Nanobody edits against a RelE/ParE family toxin

The target was the toxin component of a toxin-antitoxin system from Campylobacterales, in the RelE/ParE family.

Target sequence: MWSIDFVNQKAVDEFLGIPKNIRSRLTHIFELLKIQGNQLGEPHTKSLQDGFFEIRAKSSEGIARSIYCYQKGKQILILISVVKKKDKLPKSIMQIAKYRLKEFENGNN

Starting nanobody, numbered sequentially along the chain rather than by an antibody scheme: QLQLVESGGGLVQAGGSMRLSCAASRNILLFVVGWHRQAPGKQRELVAKIFGSKPTYADSVKGRFTISRDNTKNTVYLQMNSLKVEDTAVYYCAATDSRTDETYWGQGTQVTVSS

In silico complex, binder last:
Amino acid sequence: MWSIDFVNQKAVDEFLGIPKNIRSRLTHIFELLKIQGNQLGEPHTKSLQDGFFEIRAKSSEGIARSIYCYQKGKQILILISVVKKKDKLPKSIMQIAKYRLKEFENGNN
Amino acid sequence: QLQLVESGGGLVQAGGSMRLSCAASRNILLFVVGWHRQAPGKQRELVAKIFGSKPTYADSVKGRFTISRDNTKNTVYLQMNSLKVEDTAVYYCAATDSRTDETYWGQGTQVTVSS
């Protein structure tokens, strides 16, 4: 069974700030990831590039996305969560995710 | 539908240490779990909370208290060091489901710090 964690407090605050109905849908996919880990794929998760993955949830309130990666020891690390009205993931979100992962690997919160 | 059972409270001398446990009846991985305390005549206040591995502390306990979790046991701990008489209170475990924002409370455990 896989563990799920958040890269830093900001990632926690972003996730908890997602509207409840969207957050509930994301959390369901997190439970699937806990069970299946890197065997989980489409339609629940989408591979991006460089070992990054996306979970997406839609509702009338908008589109929420969580970017995550897999870590040693069967860990899933949530890097950033955002709510956008448009389907496309901005490049700045990936840059932030990469930055947070680098800080985490260097021992920063 | 989530039951929380606190344990570990009791009497301790100032400067001493105590560890509280909060056992959950089911998986709490995606719950915000925290400890609150209420001294006689005062309002209940947040002491510490944890989501994932990321803790948050009230200023009054930073550096003295540590919240942690063991996901294999569905249990959250509060390690309390350098205890002061002002820490005397009933300590409550609370868990908020991140899916529904519903909060569940334990029954509380008394912590008494004597001088």
């Amino acid at each position: 069974m896989w563990s799920i964690d958040f890269v830093n407090q900001k990632a926690v605050d972003e996730f908890l700030g997602i509207p409840k109905n969207i957050r509930s849908r994301l959390t369901h996919i997190f439970e699937l990831l806990k069970i299946q880990g890197n065997q989980l794929g489409e339609p629940h998760t989408k591979s991006l590039q460089d070992g990054f993955f996306e979970i997406r949830a839609k509702s009338s309130e908008g589109i929420a996305r969580s970017i995550y990666c897999y870590q040693k020891g069967k860990q899933i690390l949530i890097l950033i969560s955002v709510v956008k009205k448009k389907d496309k993931l901005p490049k700045s979100i990936m840059q932030i995710a990469k930055y947070r992962l680098k800080e985490f690997e260097n021992g920063n919160n | 539908q989530l039951q929380l059972v606190e344990s570990g409270g009791g009497l301790v001398q100032a400067g001493g240490s105590m560890r509280l446990s909060c056992a959950a009846s089911r998986n709490i991985l995606l719950f915000v779990v925290g400890w609150h305390r209420q001294a006689p005549g005062k309002q209940r206040e947040l002491v510490a909370k944890i989501f994932g591995s990321k803790p948050t502390y009230a200023d009054s306990v930073k550096g003295r208290f540590t919240i942690s979790r063991d996901n294999t046991k569905n249990t959250v701990y509060l390690q309390m060091n350098s205890l002061k008489v002002e820490d005397t209170a009933v300590y409550y475990c609370a868990a908020t489901d991140s899916r529904t924002d519903e909060t569940y409370w334990g029954q509380g455990t008394q912590v008494t710090v004597s001088s």

All structures and binding outcomes here were computed, not measured.

1. For the binder carrying Gly52Ala, predicted association with the target was favored over the starting design. In CDR2, Gly52 had only grazed target Asp5, whereas alanine packed against both Asp5 and Phe6 on a target strand. The added methyl probably filled a small gap, and it may also have steadied the loop. This mutant became the running best.

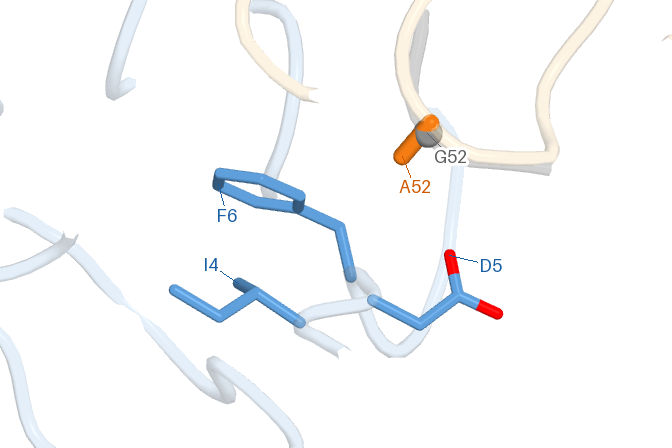
Gly52Ala beside target Ile4, Asp5 and Phe6, with the old side chain in gray, the new one in orange and target residues in blue. Each close-up shows one of several predicted models, with close polar atoms joined by dashes; the discussion ignores those that don't recur across predictions.

2. Mutant Lys54Ser showed a large loss in predicted affinity against the running best. Lys54 in CDR2 had hydrogen-bonded to the backbone of target Phe6 and lain against Asn8 and Val12. With serine, the binder could not be placed reliably. Serine was probably too short to cover that surface, and the edit was dropped.

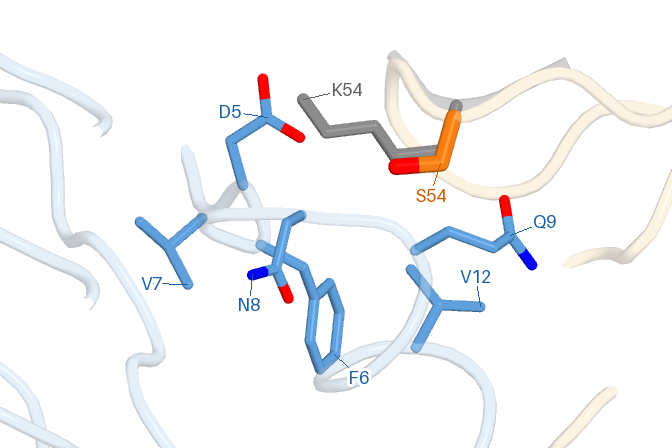
Lys54Ser near target Phe6, Asn8 and Val12.

3. Ala52Thr + Arg99Ser left the binder's predicted hold looser than that of the running best. Thr52 stayed against target Phe6 and formed a hydrogen bond to Asp5, while Ser99 in CDR3 met target Ser24 and Thr27 as arginine had. The contacts did not explain the loss, and neither edit could be blamed alone. Both were discarded despite the new hydrogen bond.

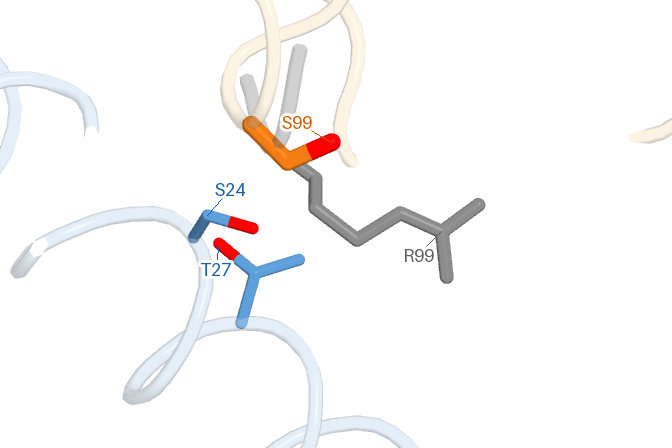
Arg99Ser beside target Ser24 and Thr27.

4. With Ser53Asp, predicted binding suffered badly relative to the running best. Ser53 in CDR2 had hydrogen-bonded to target Asp5 through both backbone and side chain, and the mutant gave no dependable complex. Placing a carboxylate beside another carboxylate likely turned a good polar pairing into repulsion. Serine stayed.

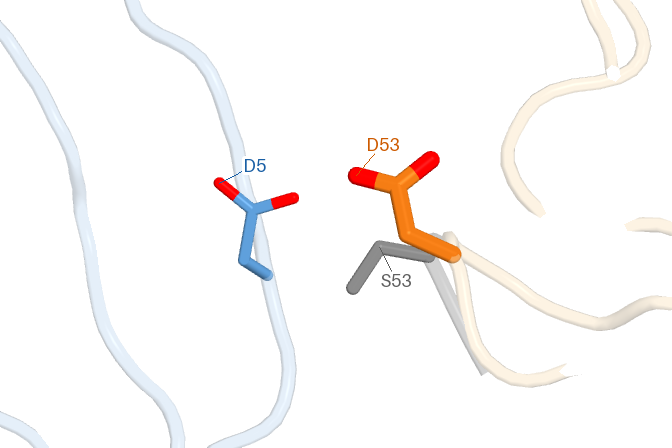
Ser53Asp next to target Asp5.

5. For the binder carrying Ser98Ala, modelled association was favored over the running best. This CDR3 residue kept its backbone hydrogen bond to target Arg23 and gained packing against Phe15, both in helical parts of the target. A backbone bond needs no hydroxyl, and a plain methyl probably suited the aromatic ring better. The edit was carried forward with Gly52Ala.

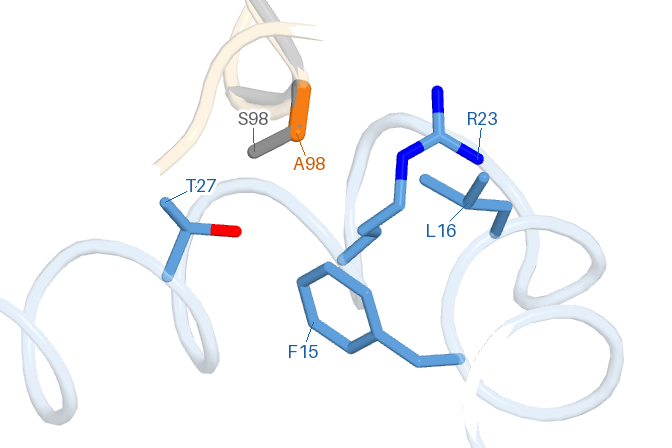
Ser98Ala among target Phe15, Leu16, Arg23 and Thr27.

6. Mutant Ala52Arg + Lys54Gln lost a great deal of predicted affinity compared with the running best. Ala52 had rested on target Phe6, and Lys54 had bonded to that residue's backbone while covering Asn8 and Val12. No trustworthy binding geometry emerged afterward. Arginine may have been too bulky for the space alanine occupied, but the pair did not separate the two effects, and neither edit was kept.

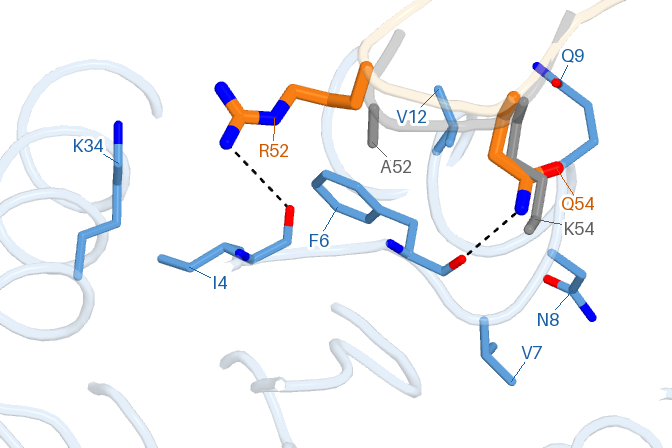
Ala52Arg + Lys54Gln with target Ile4, Phe6, Asn8, Val12 and Lys34.

7. Arg99Ala left the predicted hold about as it was in the running best. Alanine still packed against target Ser24 and Thr27, although the backbone hydrogen bond to Ser24 disappeared, as did the contact of binder Leu29 with target Ile4. Arginine's charge and length apparently offered little net benefit here. With no clear gain, the running best retained Arg99.

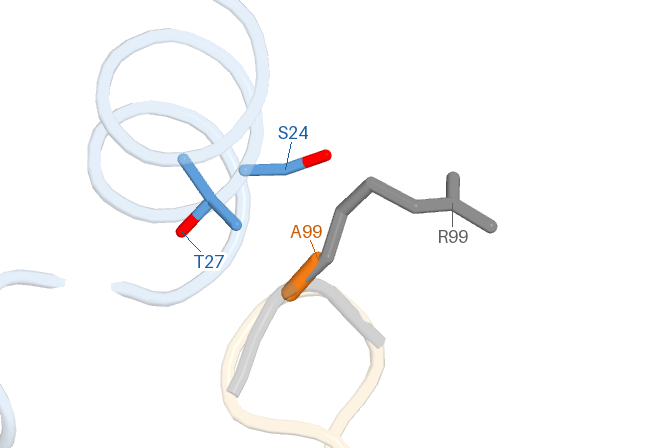
Arg99Ala beside target Ser24 and Thr27.

8. With Phe51Ile + Lys54Arg, computed binding fell far below the running best. Phe51 in CDR2 had sat against a hydrophobic patch of target Phe6, Val12, Phe15 and Leu16, and isoleucine no longer reached Leu16. Arg54 kept lysine's contacts, adding a hydrogen bond to the backbone of target Val7 and packing against Phe6 and Asn109. Elsewhere, binder Ala52 picked up target Asp5, while binder Arg99 lost its backbone bond to target Ser24. Poorer coverage of the patch may have outweighed the additions, though arginine could have carried its own cost. The pair was dropped.

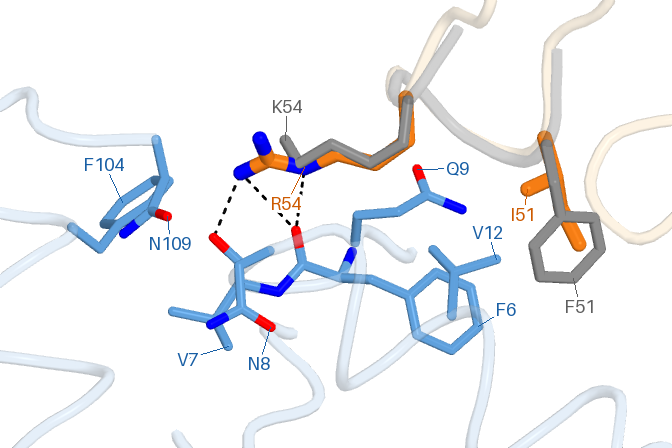
Phe51Ile + Lys54Arg with target Phe6, Val7, Asn8, Val12 and Asn109.

9. For the binder carrying Ala52Asn, predicted association was strongly disfavored relative to the running best. Alanine's contact with target Phe6 gave way to a complex too uncertain to interpret. A larger, polar amide probably fitted poorly so close to the target strand, and alanine was retained.

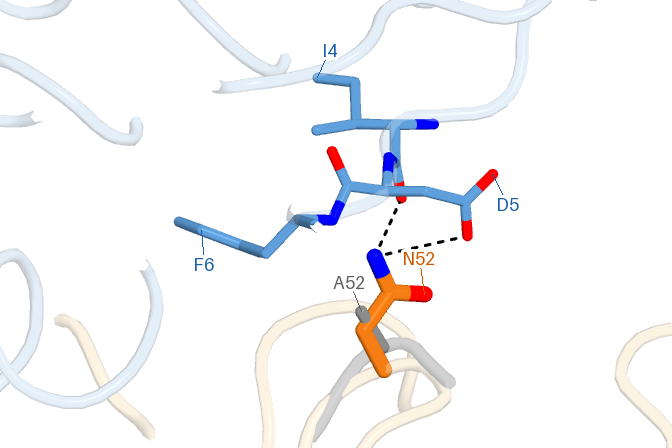
Ala52Asn near target Ile4, Asp5 and Phe6.

10. Mutant Leu29Phe + Ala98Ser showed a loss in computed affinity against the running best. In CDR1, Phe29 met target Ile4 and Lys34 just as leucine had, while the return to Ser98 gave up target Phe15. Binder Asn27 also lost its hydrogen bond to target Lys34, and binder Ser53 and Arg99 lost their backbone bonds to target Asp5 and Ser24, respectively. Undoing the earlier gain at position 98 plausibly contributed, but the share due to Phe29 was unresolved. Neither edit went forward.

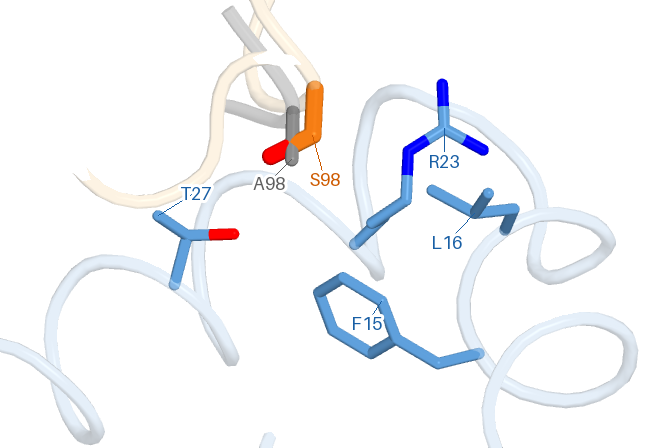
Ala98Ser among target Phe15, Leu16, Arg23 and Thr27.

11. Ala52Thr + Thr56Val left the modelled hold far looser than that of the running best. Ala52 had packed against target Phe6, while Thr56, also in CDR2, had only skimmed target Gln9. The mutant had no reliable placement and was set aside. Branched threonine at position 52 had now appeared in two losing pairs, which made it a suspect without isolating it.

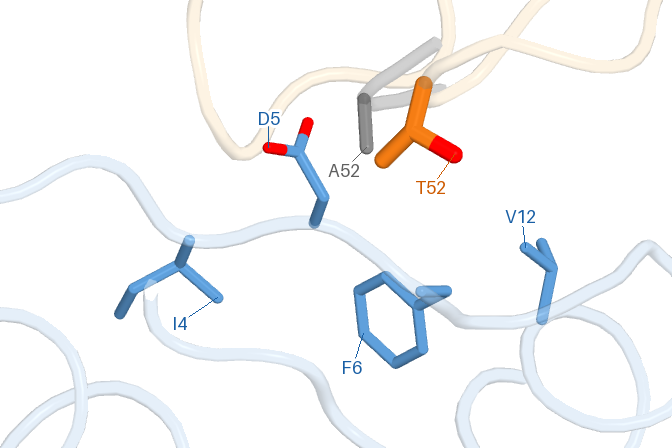
Ala52Thr with target Ile4, Asp5, Phe6 and Val12.

12. With Phe51His, predicted binding suffered severely against the running best. Phenylalanine had covered target Phe6, Val12, Phe15 and Leu16, and histidine yielded no convincing complex. A ring alone was evidently not enough: the smaller, polar imidazole was probably costly to bury against such a greasy patch. Phe51 stayed.

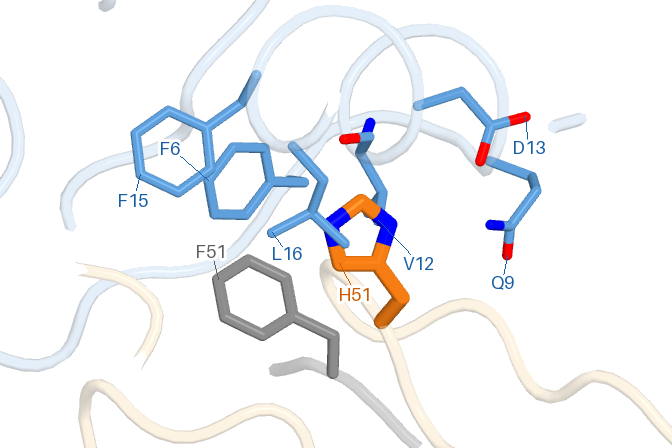
Phe51His, laid onto the earlier design's pose, with target Phe6, Val12, Phe15 and Leu16.

13. For the binder carrying Arg99Gly + Thr100Ile, computed association was heavily disfavored relative to the running best. Arg99 had bonded to target Ser24 and packed against Ser24 and Thr27, but glycine merely brushed that helical surface. Ile100, like threonine before it, hardly reached target Lys20, and binder Ala98 lost target Phe15. Since alanine had been tolerated at position 99, glycine may have removed the last useful packing or loosened CDR3, although isoleucine could also have mattered. Both edits were rejected.

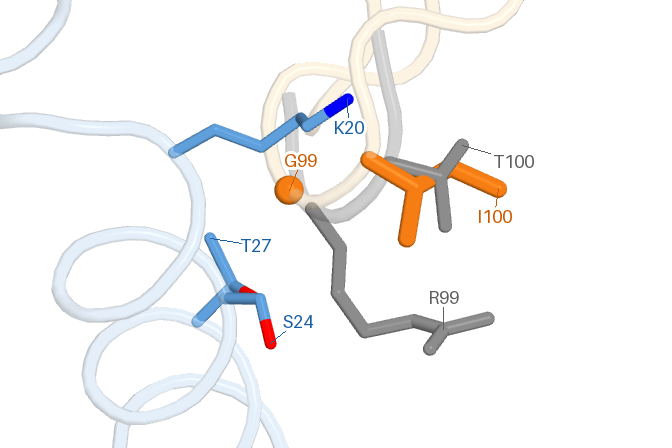
Arg99Gly + Thr100Ile near target Lys20, Ser24 and Thr27.

14. Mutant Lys54Gln lost predicted affinity compared with the running best. Glutamine preserved the hydrogen bond to the backbone of target Phe6 and the packing against Asn8 and Val12, and it added a bond to the backbone of Gln9. Binder Ala52 also gained target Asp5. However, binder Asn27, Leu29 and Ala98 lost their respective contacts with target Lys34, Ile4 and Phe15. The local gains may have come at the expense of the wider fit, and lysine remained.

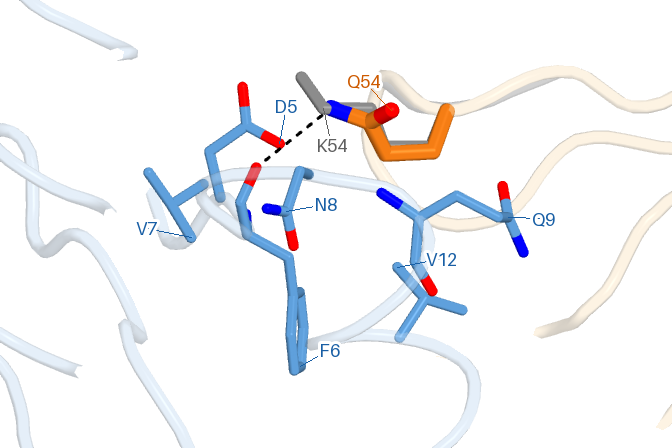
Lys54Gln with target Phe6, Asn8, Gln9 and Val12.

15. Ser53Lys left the predicted hold much looser than that of the running best. Serine's hydrogen bonds to target Asp5 vanished, and lysine found no lasting partner on the target. Opposite charges did not produce a salt bridge. Together with Ser53Asp, this suggested that the site depended on the short reach and geometry of serine, which was kept.

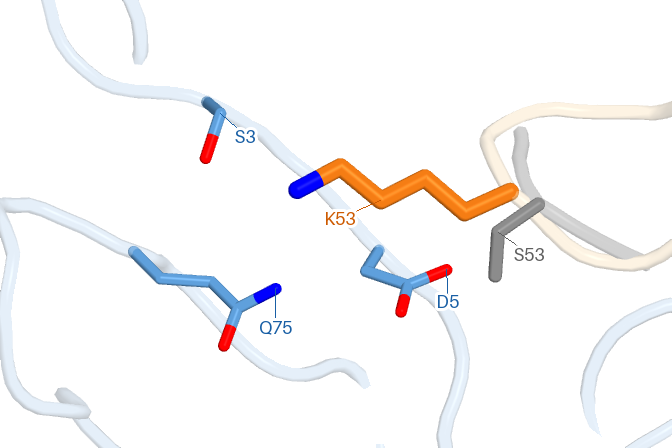
Ser53Lys near target Ser3, Asp5 and Gln75.

16. With Ile28Val + Ala52Leu, modelled binding suffered greatly relative to the running best. Position 28 in CDR1 made no persistent target contact before or after. Leu52 spread beyond target Phe6 onto Ile4 and Asp5, but binder Asn27, Leu29 and Leu30 lost target Lys34, Ile4 and Phe30, respectively. Leucine may have wedged CDR1 away from the target, or valine may have reshaped that loop from within. The pair was discarded.

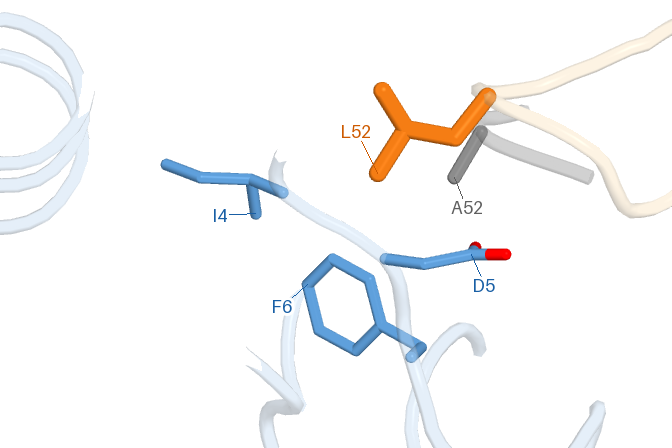
Ala52Leu beside target Ile4, Asp5 and Phe6.

17. For the binder carrying Ala52His, predicted association was sharply disfavored relative to the running best. Where alanine had tucked against target Phe6, histidine allowed no well-defined arrangement of the two proteins. As with asparagine, the likeliest reading was that the space held a methyl comfortably and little more. Ala52 stayed.

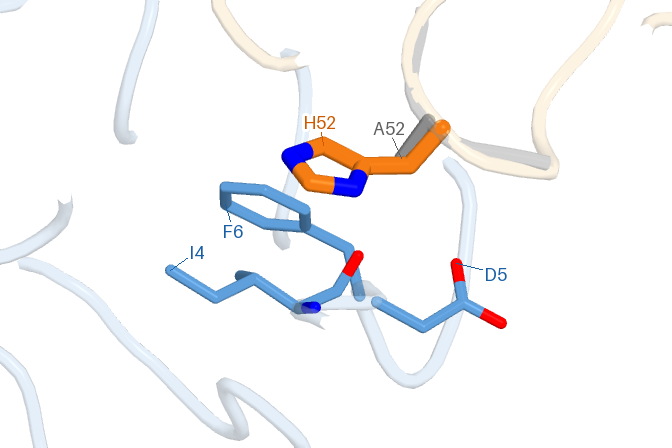
Ala52His, laid onto the earlier design's pose, with target Ile4, Asp5 and Phe6.

18. Mutant Lys54His + Arg99Ala showed a gain in predicted affinity over the running best. His54 kept the hydrogen bond to the backbone of target Phe6 and the contacts with Asn8 and Val12, and it also packed against Phe6 itself. Binder Ala52 gained target Asp5. Ala99 stayed against target Ser24 and Thr27 but lost the backbone bond to Ser24. Because Arg99Ala alone had been neutral on the same background, histidine was the likelier source of the gain, perhaps by combining a hydrogen-bonding group with a compact, flat surface. Both edits entered the running best.

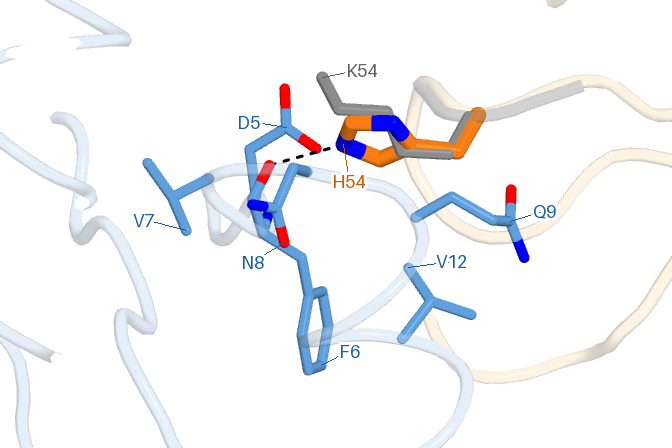
Lys54His with target Asp5, Phe6, Asn8 and Val12.

19. Thr56Val left the computed hold essentially where the running best had it. Valine, like threonine, made only glancing contact with target Gln9, so the hydroxyl seemed to matter little. This pointed further toward Ala52Thr as the trouble in mutant 11, although the background had since changed. The edit was not adopted.

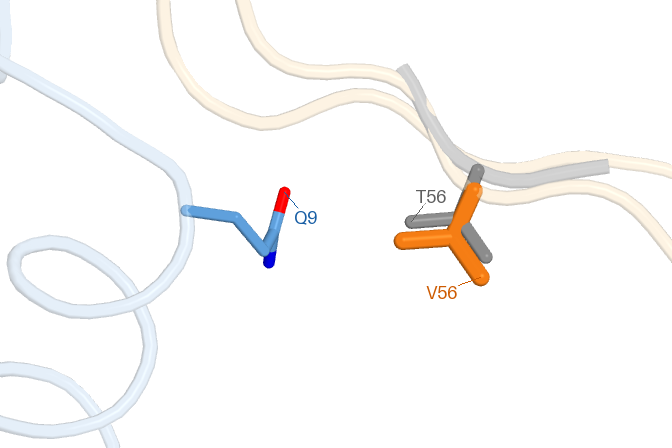
Thr56Val beside target Gln9.

The best design overall was mutant 18, which carried Gly52Ala + Lys54His + Ser98Ala + Arg99Ala. It was predicted to bind far better than the starting nanobody, and its interface was modelled with confidence.

Final sequence: QLQLVESGGGLVQAGGSMRLSCAASRNILLFVVGWHRQAPGKQRELVAKIFASHPTYADSVKGRFTISRDNTKNTVYLQMNSLKVEDTAVYYCAATDAATDETYWGQGTQVTVSS

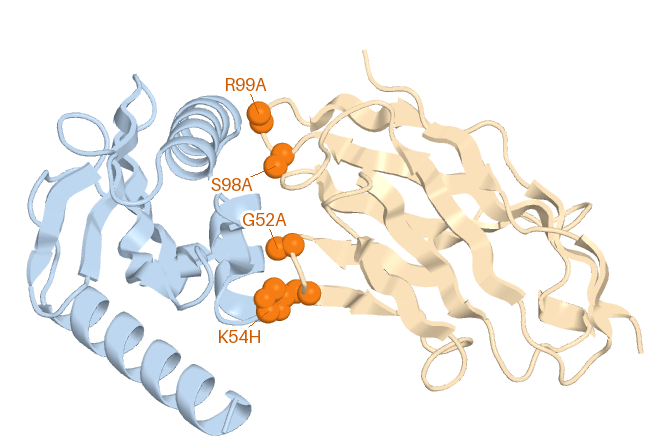
The whole final complex, with the target in pale blue, the binder in pale orange and the side chains that differ from the start as orange spheres.

Taken together, the predictions favored a close-fitting CDR2 against the target strand at Asp5 and Phe6 and the neighboring helix. Binder position 51 did best with phenylalanine, a large nonpolar ring spanning target Phe6, Val12, Phe15 and Leu16. Position 52 favored alanine over glycine, and every mutant with something larger there fared worse. Position 53 favored serine, hydrogen-bonded to target Asp5. Position 54 favored a side chain that could bond to the backbone of target Phe6 and cover Asn8 and Val12 without disturbing the wider fit, with histidine, tested only alongside Ala99, doing best.

In CDR3, the predictions favored alanine at position 98 against target Phe15 and accepted alanine at position 99 against target Ser24 and Thr27. The final model also retained binder Asp101 against target Lys20 and in a salt bridge with Arg23. In CDR1, binder Asn27 hydrogen-bonded to target Lys34, binder Leu30 lay against target Thr27, Phe30 and Glu31, and binder Val32 met target Leu16. Positions 27, 30, 32 and 101 were never edited, so their preferences remained untested.

The predictions argued against a polar ring at binder position 51, bulk at 52, either charge at 53, a side chain as short as serine at 54 and, less certainly, glycine at 99. They favored snug additions that preserved the fit of all three loops, since extra contacts at one position often came with losses elsewhere.